Biochemist: The target is a DUF1330 domain-containing protein from Alphaproteobacteria, and the binder is a nanobody.

Target sequence: MPAYMVILAEINDPAAFRCYALKAAKLITEFGGEYIVRGIGESECLEGDWPDTTRLVISKWPSMATARAFWHSEAYAEIKKLRQGNATVRVRLIEGIEDL

Starting nanobody: EVQLVESGGGVVQPGGSLRLSCAASGFTLSVERMYWYRQAAGIERELIATIFRRSMTRYVDSVKGRFTISRDNSENTMYLQMNSLRAEDTGLYYCARNRVSEMYTMYWGQGTLVTVSS

Structure prediction before any mutation:
């Protein structure tokens, strides 16, 4: 079963966020994750309160276990410190359905 | 060619006002996220204000109520109106662009110096 890590990111300071973003992207790839939505395309709020200032990022993972291993790794714990004060994030890990 | 050119810096007394300009060429300013940063001697650049597409603005607490970011789409120019200036506002002021297609890459102007001194 694939897993999806869904991130709502309010990036306050893109210049300061860059160091985190580069290191996190590398680590995600090393753990087997793949970005499928990178928060850089056109987006539209069709209903509800979803501010245009928020970027949506989605990564696909081979399993919930693989995504958890990344999230709880010591390497990610160190990298995560780099985004304190530079962005506000909400992260949800969600099991997907079988790949077709 | 993409360029950002800041102007309007100078020397002003505490409590004074100054208006900075950021003239953009090579892109349409109104469709981007645009920023003002400042840098005091010996420290890292500090974000102070953001203007998003259309009209939404955001400020850091240290400048709220004193600084106003705005833009004139017909002139492709962004502004920073700075009121009630303080000594700690002294620094090099940069405008910056973050393209919609890039999450964190910044394109900087060369900066304009603001000095607040008695």
């Amino acid at each position: 079963m694939p897993a999806y890590m869904v991130i709502l990111a309010e990036i306050n300071d893109p210049a300061a966020f860059r160091c985190y973003a580069l290191k996190a992207a590398k680590l995600i790839t090393e753990f087997g994750g793949e970005y499928i939505v990178r928060g850089i395309g056109e987006s539209e709020c069709l209903e509800g309160d979803w501010p245009d200032t928020t970027r949506l990022v989605i990564s696909k993972w081979p399993s919930m276990a693989t995504a958890r291993a990344f999230w709880h790794s010591e390497a990610y714990a160190e990298i995560k410190k780099l985004r304190q004060g530079n962005a506000t994030v909400r992260v949800r890990l969600i099991e997907g359905i079988e790949d077709l | 060619e993409v360029q950002l050119v800041e102007s309007g810096g100078g020397v002003v007394q505490p409590g004074g006002s100054l208006r900075l300009s950021c003239a953009a060429s090579g892109f349409t300013l109104s469709v981007e996220r645009m920023y003002w940063y400042r840098q005091a001697a010996g420290i890292e650049r500090e974000l102070i204000a953001t203007i998003f597409r259309r009209s939404m603005t955001r400020y850091v607490d240290s400048v709220k109520g004193r600084f106003t970011i705005s833009r004139d789409n017909s002139e492709n120019t962004m502004y920073l109106q700075m009121n009630s200036l303080r000594a700690e506002d002294t620094g090099l002021y940069y405008c910056a662009r973050n393209r919609v297609s890039e999450m964190y890459t910044m394109y900087w102007g060369q900066g304009t110096l603001v000095t607040v001194s008695s």

Where is the site?

Structural biologist: It spans a helix face and nearby strands and loops. The structures and all effects on binding are computed, not measured. Numbering is sequential along each chain, not by an antibody scheme.

Biochemist: The first trial is Arg58Glu in CDR2, where the arginine forms a salt bridge with target Glu10. What happens?

Structural biologist: Predicted affinity is lower, and no reliable pose emerges. Reversing the charge probably turns attraction into repulsion. The starting design remains the incumbent.

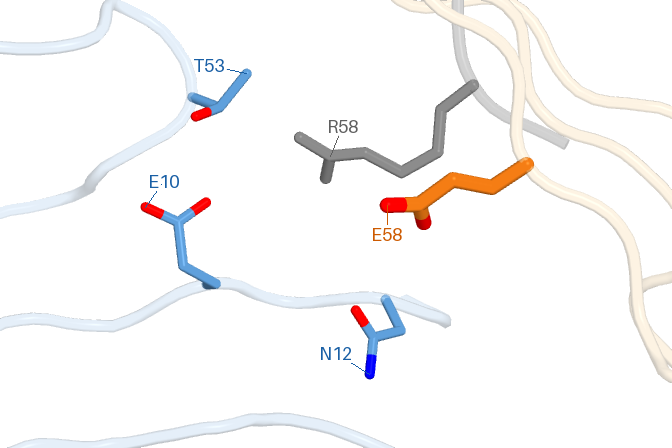
Arg58Glu beside target Glu10, Asn12 and Thr53, with the old side chain gray, the new one orange and target residues blue. These views use one predicted model apiece and draw its polar contacts as dashes; only those that persist from model to model count as bonds in the text.

Biochemist: And Tyr104Gln? This CDR3 tyrosine lies against Pro14, Arg18, Ala21 and Leu22 of the target helix.

Structural biologist: That is expected to be a far weaker binder, and its placement is uncertain. Glutamine may cover this partly hydrophobic surface poorly.

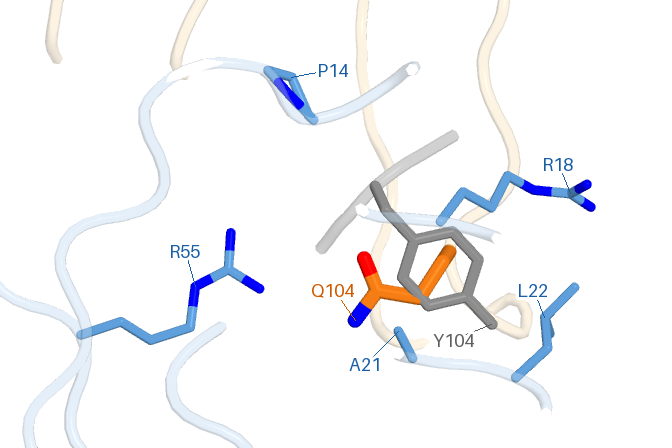
Tyr104Gln with target Pro14, Arg18, Ala21 and Leu22.

Biochemist: What about Arg33Tyr in CDR1? The arginine hydrogen-bonds to the target's Asp52 backbone, near the positive target Arg55.

Structural biologist: Predicted affinity is about the same, so the incumbent stays. Tyrosine keeps the backbone bond, and removing the like charge brings no evident benefit.

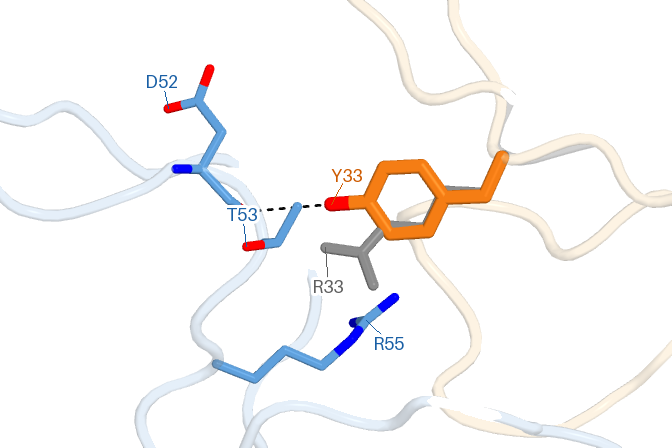
Arg33Tyr with target Asp52, Thr53 and Arg55.

Biochemist: Next is Tyr35Phe + Tyr104Arg. CDR1's Tyr35 rests on target Pro14, which the nanobody's Tyr104 also covers.

Structural biologist: Predicted affinity decreases sharply, with no dependable pose. Arginine could be repelled by target Arg18, though the lost hydroxyl at position 35 may also matter.

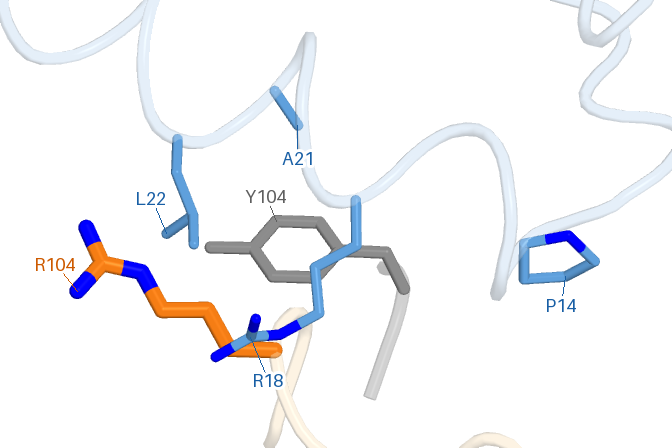
Tyr104Arg laid onto the earlier pose, with target Pro14, Arg18, Ala21 and Leu22.

Biochemist: And Glu102Ile + Met103Gln in CDR3? The glutamate grazes target Ile40 and Arg55, while the methionine packs against those, Ile11 and Gly39.

Structural biologist: The pair is expected to reduce affinity. The new contacts are uncertain; losing methionine's nonpolar packing is a plausible cause, but neither mutation is tested alone.

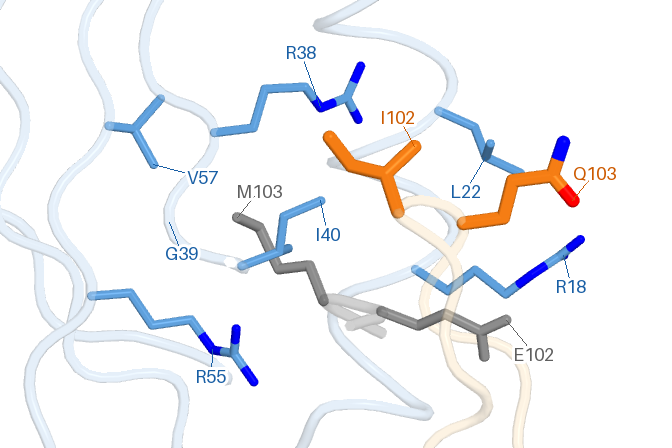
Glu102Ile + Met103Gln laid onto the earlier pose, with target Gly39, Ile40 and Arg55.

Biochemist: How about Glu32Tyr + Asn98Glu? CDR1's Glu32 has no steady partner; CDR3's Asn98 touches target Pro14 and hydrogen-bonds to target Arg55.

Structural biologist: Predicted affinity increases, and this becomes the incumbent. Glu98 keeps the proline contact and forms a salt bridge with target Arg55, while Tyr32 just brushes target Ile40. The charge pairing may help, but both mutations arrive together and the pose shifts, taking the nanobody's Met103 off target Ile11 and Gly39.

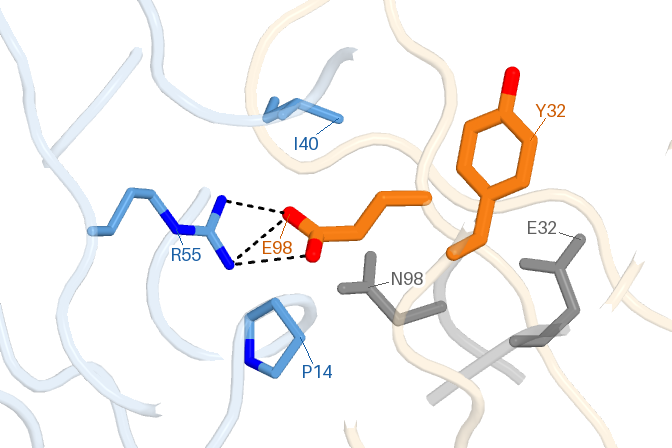
Glu32Tyr + Asn98Glu with target Pro14, Ile40 and Arg55.

Biochemist: From there, Tyr35His + Arg58Gly? The tyrosine sits on target Pro14, and the arginine now bonds to the target's Ile11 backbone.

Structural biologist: Predicted affinity is much lower, and the nanobody cannot be placed confidently. Glycine has no side chain to make that bond, and histidine may cover the proline less well.

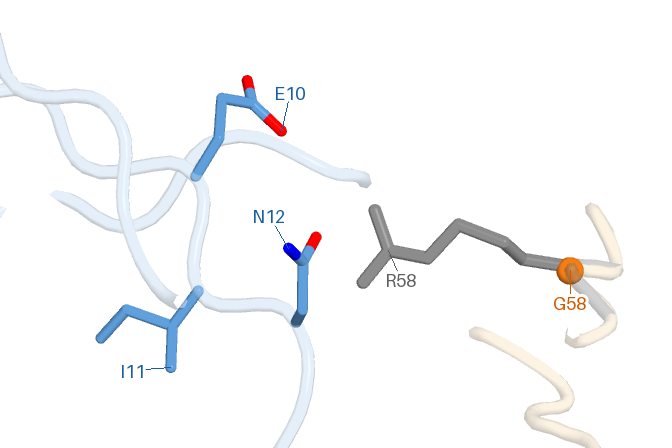
Arg58Gly laid onto the earlier pose, with target Glu10, Ile11 and Asn12.

Biochemist: And Arg33Phe + Phe52Ser? The arginine bonds to the backbone of target Asp52 and Thr53, and CDR2's Phe52 packs against the same residues.

Structural biologist: This is expected to be a weaker binder. Phe33 touches target Thr53 and Ser52 hydrogen-bonds to target Asp52, but the nanobody's Arg53 loses its salt bridge to that aspartate. Serine may support this loop less well than a ring.

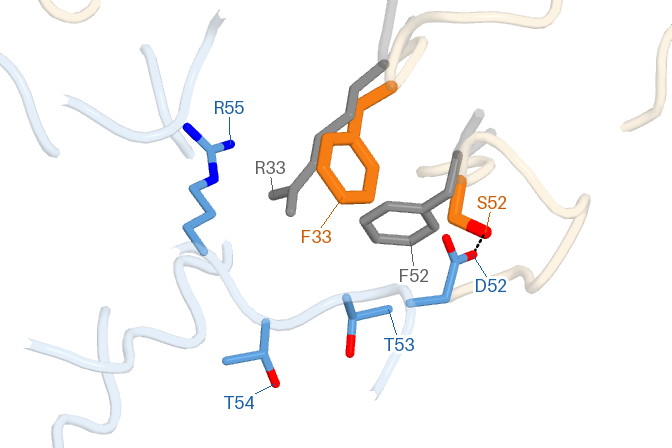
Arg33Phe + Phe52Ser with target Asp52, Thr53, Thr54 and Arg55.

Biochemist: What of Tyr32Leu + Arg53Tyr? The tyrosine skims target Ile40. CDR2's Arg53 bonds to the target's Ile40 and Gly41 backbone, Ser43 and Asp52.

Structural biologist: Predicted affinity hardly moves, and the incumbent stays. Leu32 meets target Gly41, Tyr53 lies on target Asp52, and the nanobody's Val31 reaches target Glu42. New packing may offset the lost polar bonds.

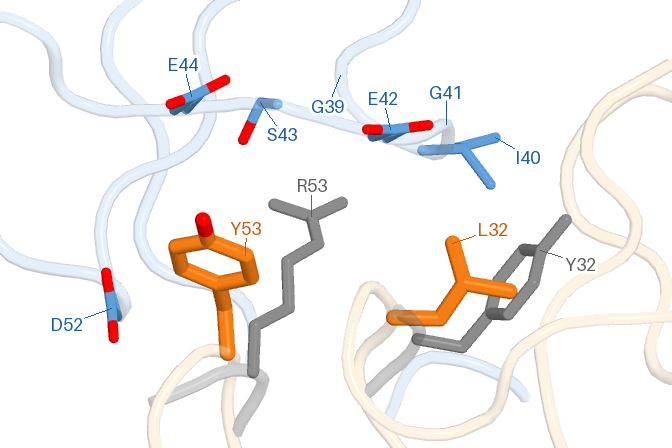
Tyr32Leu + Arg53Tyr with target Ile40, Gly41, Ser43 and Asp52.

Biochemist: And Arg33Gln, replacing the arginine that bonds to the target's Asp52 and Thr53 backbone?

Structural biologist: Predicted affinity is essentially unchanged, so it is not kept. Glutamine only grazes target Arg55, suggesting those bonds are dispensable or balanced by charge repulsion.

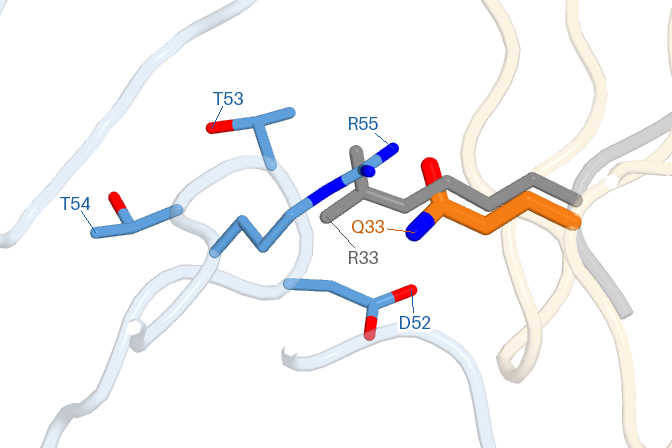
Arg33Gln with target Asp52, Thr53 and Arg55.

Biochemist: Next, Met56Thr + Val100Phe. CDR2's methionine rests on target Thr53; CDR3's valine hardly reaches target Ile40 and Gly41.

Structural biologist: Together they are expected to enhance affinity, giving a new incumbent. Thr56 hydrogen-bonds to target Asp52, and Phe100 packs against target Ile40 and Gly41. A hydroxyl suits a carboxylate, but either mutation could be responsible.

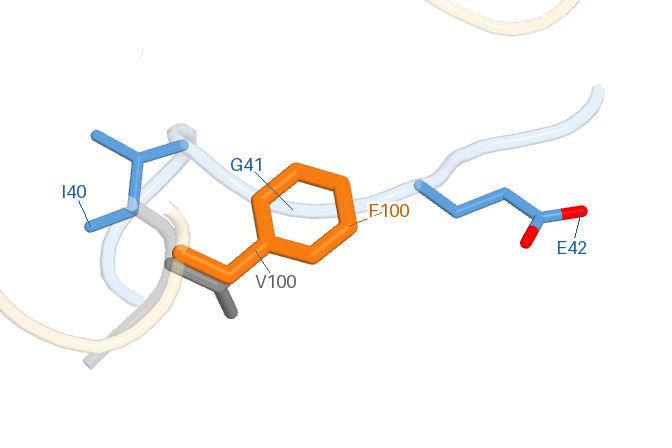
Val100Phe with target Ile40, Gly41 and Glu42.

Biochemist: Then Phe100Asn, changing that ring on target Ile40 and Gly41?

Structural biologist: Predicted affinity is far higher, and this takes over as incumbent. Asn100 still touches target Ile40. Elsewhere, the nanobody's Val31 meets target Glu42, and its Arg33 bonds to the target's Thr53 and Thr54 backbone. A small polar residue may let the loops settle, though the local contacts don't explain so large a gain.

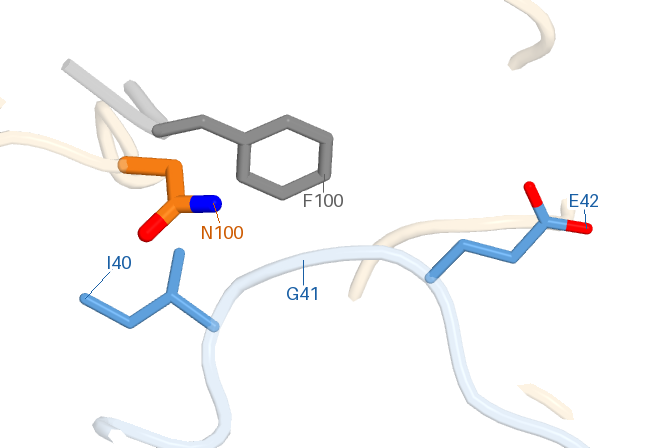
Phe100Asn with target Ile40, Gly41 and Glu42.

Biochemist: What about Phe52Ser + Arg54Gly in CDR2? The ring covers target Asp52 and Thr53; the arginine contacts that aspartate and bonds to the target's Trp50 backbone.

Structural biologist: That is expected to be a much weaker binder. Ser52 bonds to target Asp52, which Gly54 scarcely touches, and the Trp50 bond disappears. CDR2 probably loses its close fit.

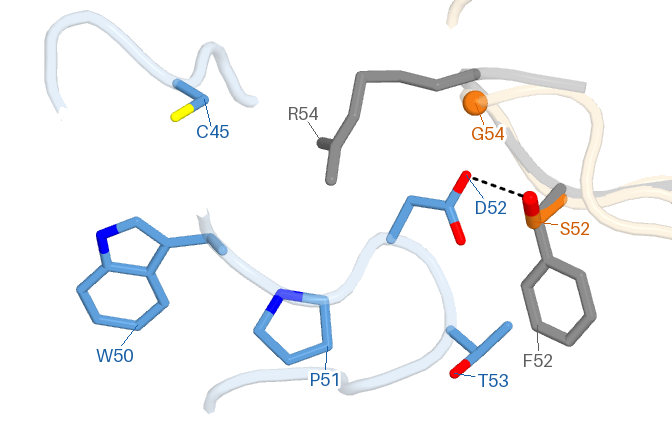
Phe52Ser + Arg54Gly with target Trp50, Pro51, Asp52 and Thr53.

Biochemist: And Phe52Ser alone, at that same contact with target Asp52 and Thr53?

Structural biologist: Predicted affinity again decreases greatly, so this mutation suffices. Serine's hydrogen bond to the aspartate apparently cannot replace the ring's broad packing.

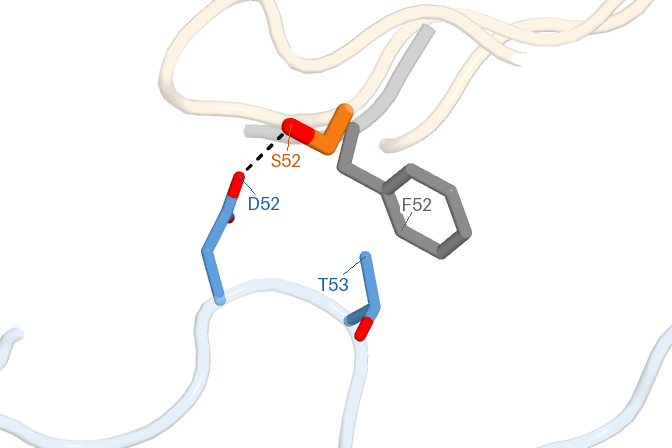
Phe52Ser with target Asp52 and Thr53.

Biochemist: How does Tyr35Arg fare, where the tyrosine lies on target Pro14?

Structural biologist: It is expected to reduce affinity severely. Arginine still touches the proline but brings positive charge close to target Arg55, a likely penalty.

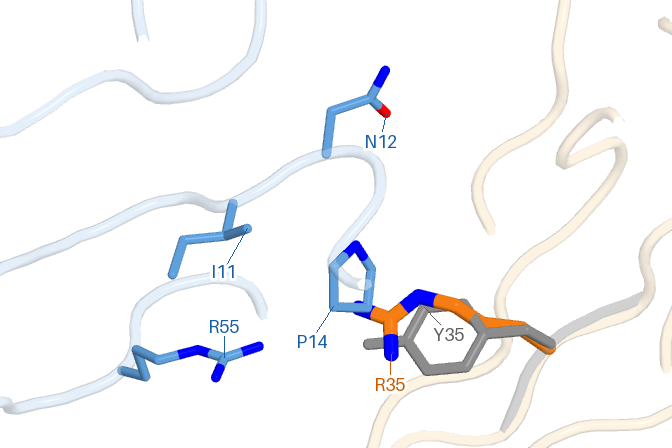
Tyr35Arg with target Pro14 and Arg55.

Biochemist: And Phe52Glu + Tyr104Val? The phenylalanine covers target Asp52 and Thr53, while the tyrosine now meets target Arg18, Ala21 and Arg38.

Structural biologist: Predicted affinity is far lower. Val104 keeps helix contacts at target Ala21 and Leu22, while Glu52 puts negative charge beside target Asp52. Repulsion and ring loss there could explain it, though valine's share is unknown.

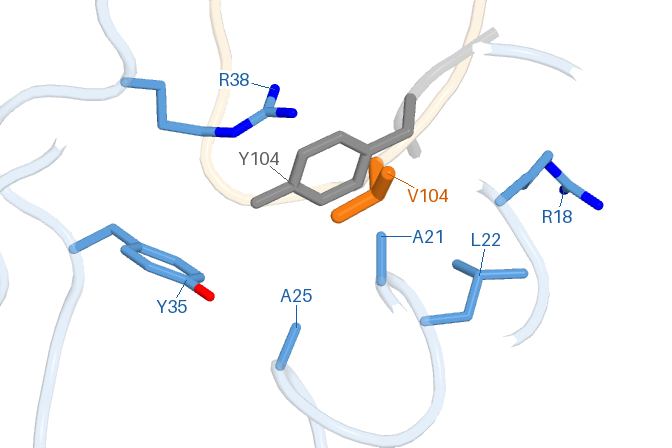
Tyr104Val with target Arg18, Ala21, Leu22 and Arg38.

Biochemist: What about Phe52Ser + Thr105Leu? That changes the ring on target Asp52 and Thr53, plus a CDR3 threonine against target Arg18.

Structural biologist: It is expected to be a far weaker binder. Ser52 bonds to the aspartate and Leu105 keeps the arginine contact, apparently without making up for the missing ring.

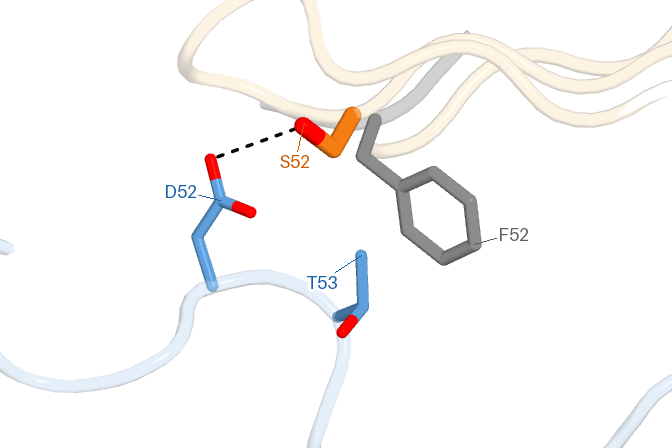
Phe52Ser beside target Asp52 and Thr53.

Biochemist: And Arg33Thr + Tyr104Ala? The arginine bonds to the target's Thr53 and Thr54 backbone beside Arg55; the tyrosine touches target Arg18, Ala21 and Arg38.

Structural biologist: Predicted affinity is about level, and the incumbent stays. Thr33 has no steady contact, and Ala104 only skims the target. The pose shifts, with framework Tyr37 bonding to target Arg18 and framework Leu47 meeting target Ala15. That may compensate, so the ring at 104 is not always required.

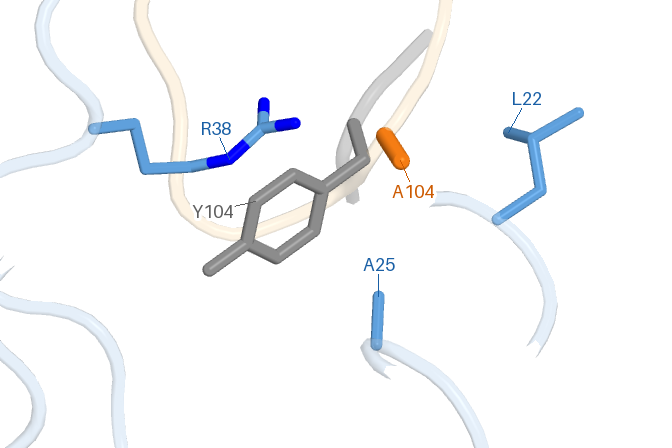
Tyr104Ala, the old binder laid onto the new pose, with target Leu22, Ala25 and Arg38.

Biochemist: Which design ranks highest overall?

Structural biologist: The one carrying Glu32Tyr + Met56Thr + Asn98Glu + Val100Asn. It is expected to be a far stronger binder than the start, and its interface is confidently modelled.

Its sequence: EVQLVESGGGVVQPGGSLRLSCAASGFTLSVYRMYWYRQAAGIERELIATIFRRSTTRYVDSVKGRFTISRDNSENTMYLQMNSLRAEDTGLYYCARERNSEMYTMYWGQGTLVTVSS

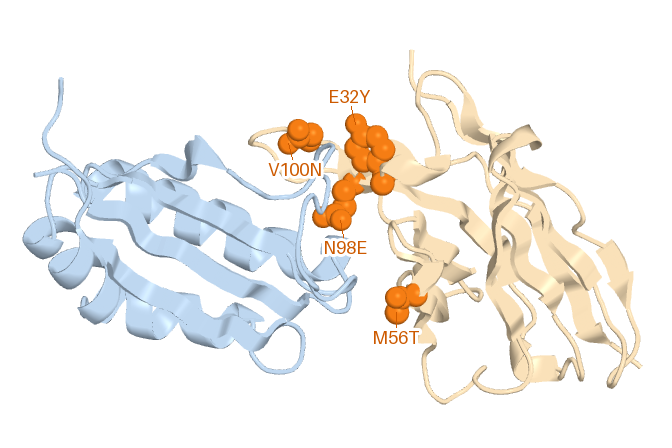
The whole final complex, target pale blue and nanobody pale orange, with side chains that differ from the start as orange spheres.

Biochemist: So what does this target want from a binder?

Structural biologist: The predictions most clearly favor phenylalanine at nanobody position 52, against target Asp52 and Thr53, and asparagine over phenylalanine at 100, beside target Ile40. They also favor Glu98 facing target Arg55 and Thr56 bonding to target Asp52, though each comes from a paired change. Tyr35 on target Pro14, Tyr104 on the target helix and the hydrogen-bonding Arg58 are worth keeping, while position 33 is tolerant. They disfavor serine at 52, glutamine at 104, and like charges such as the nanobody's Arg35 near target Arg55 or, probably, its Glu58 near target Glu10.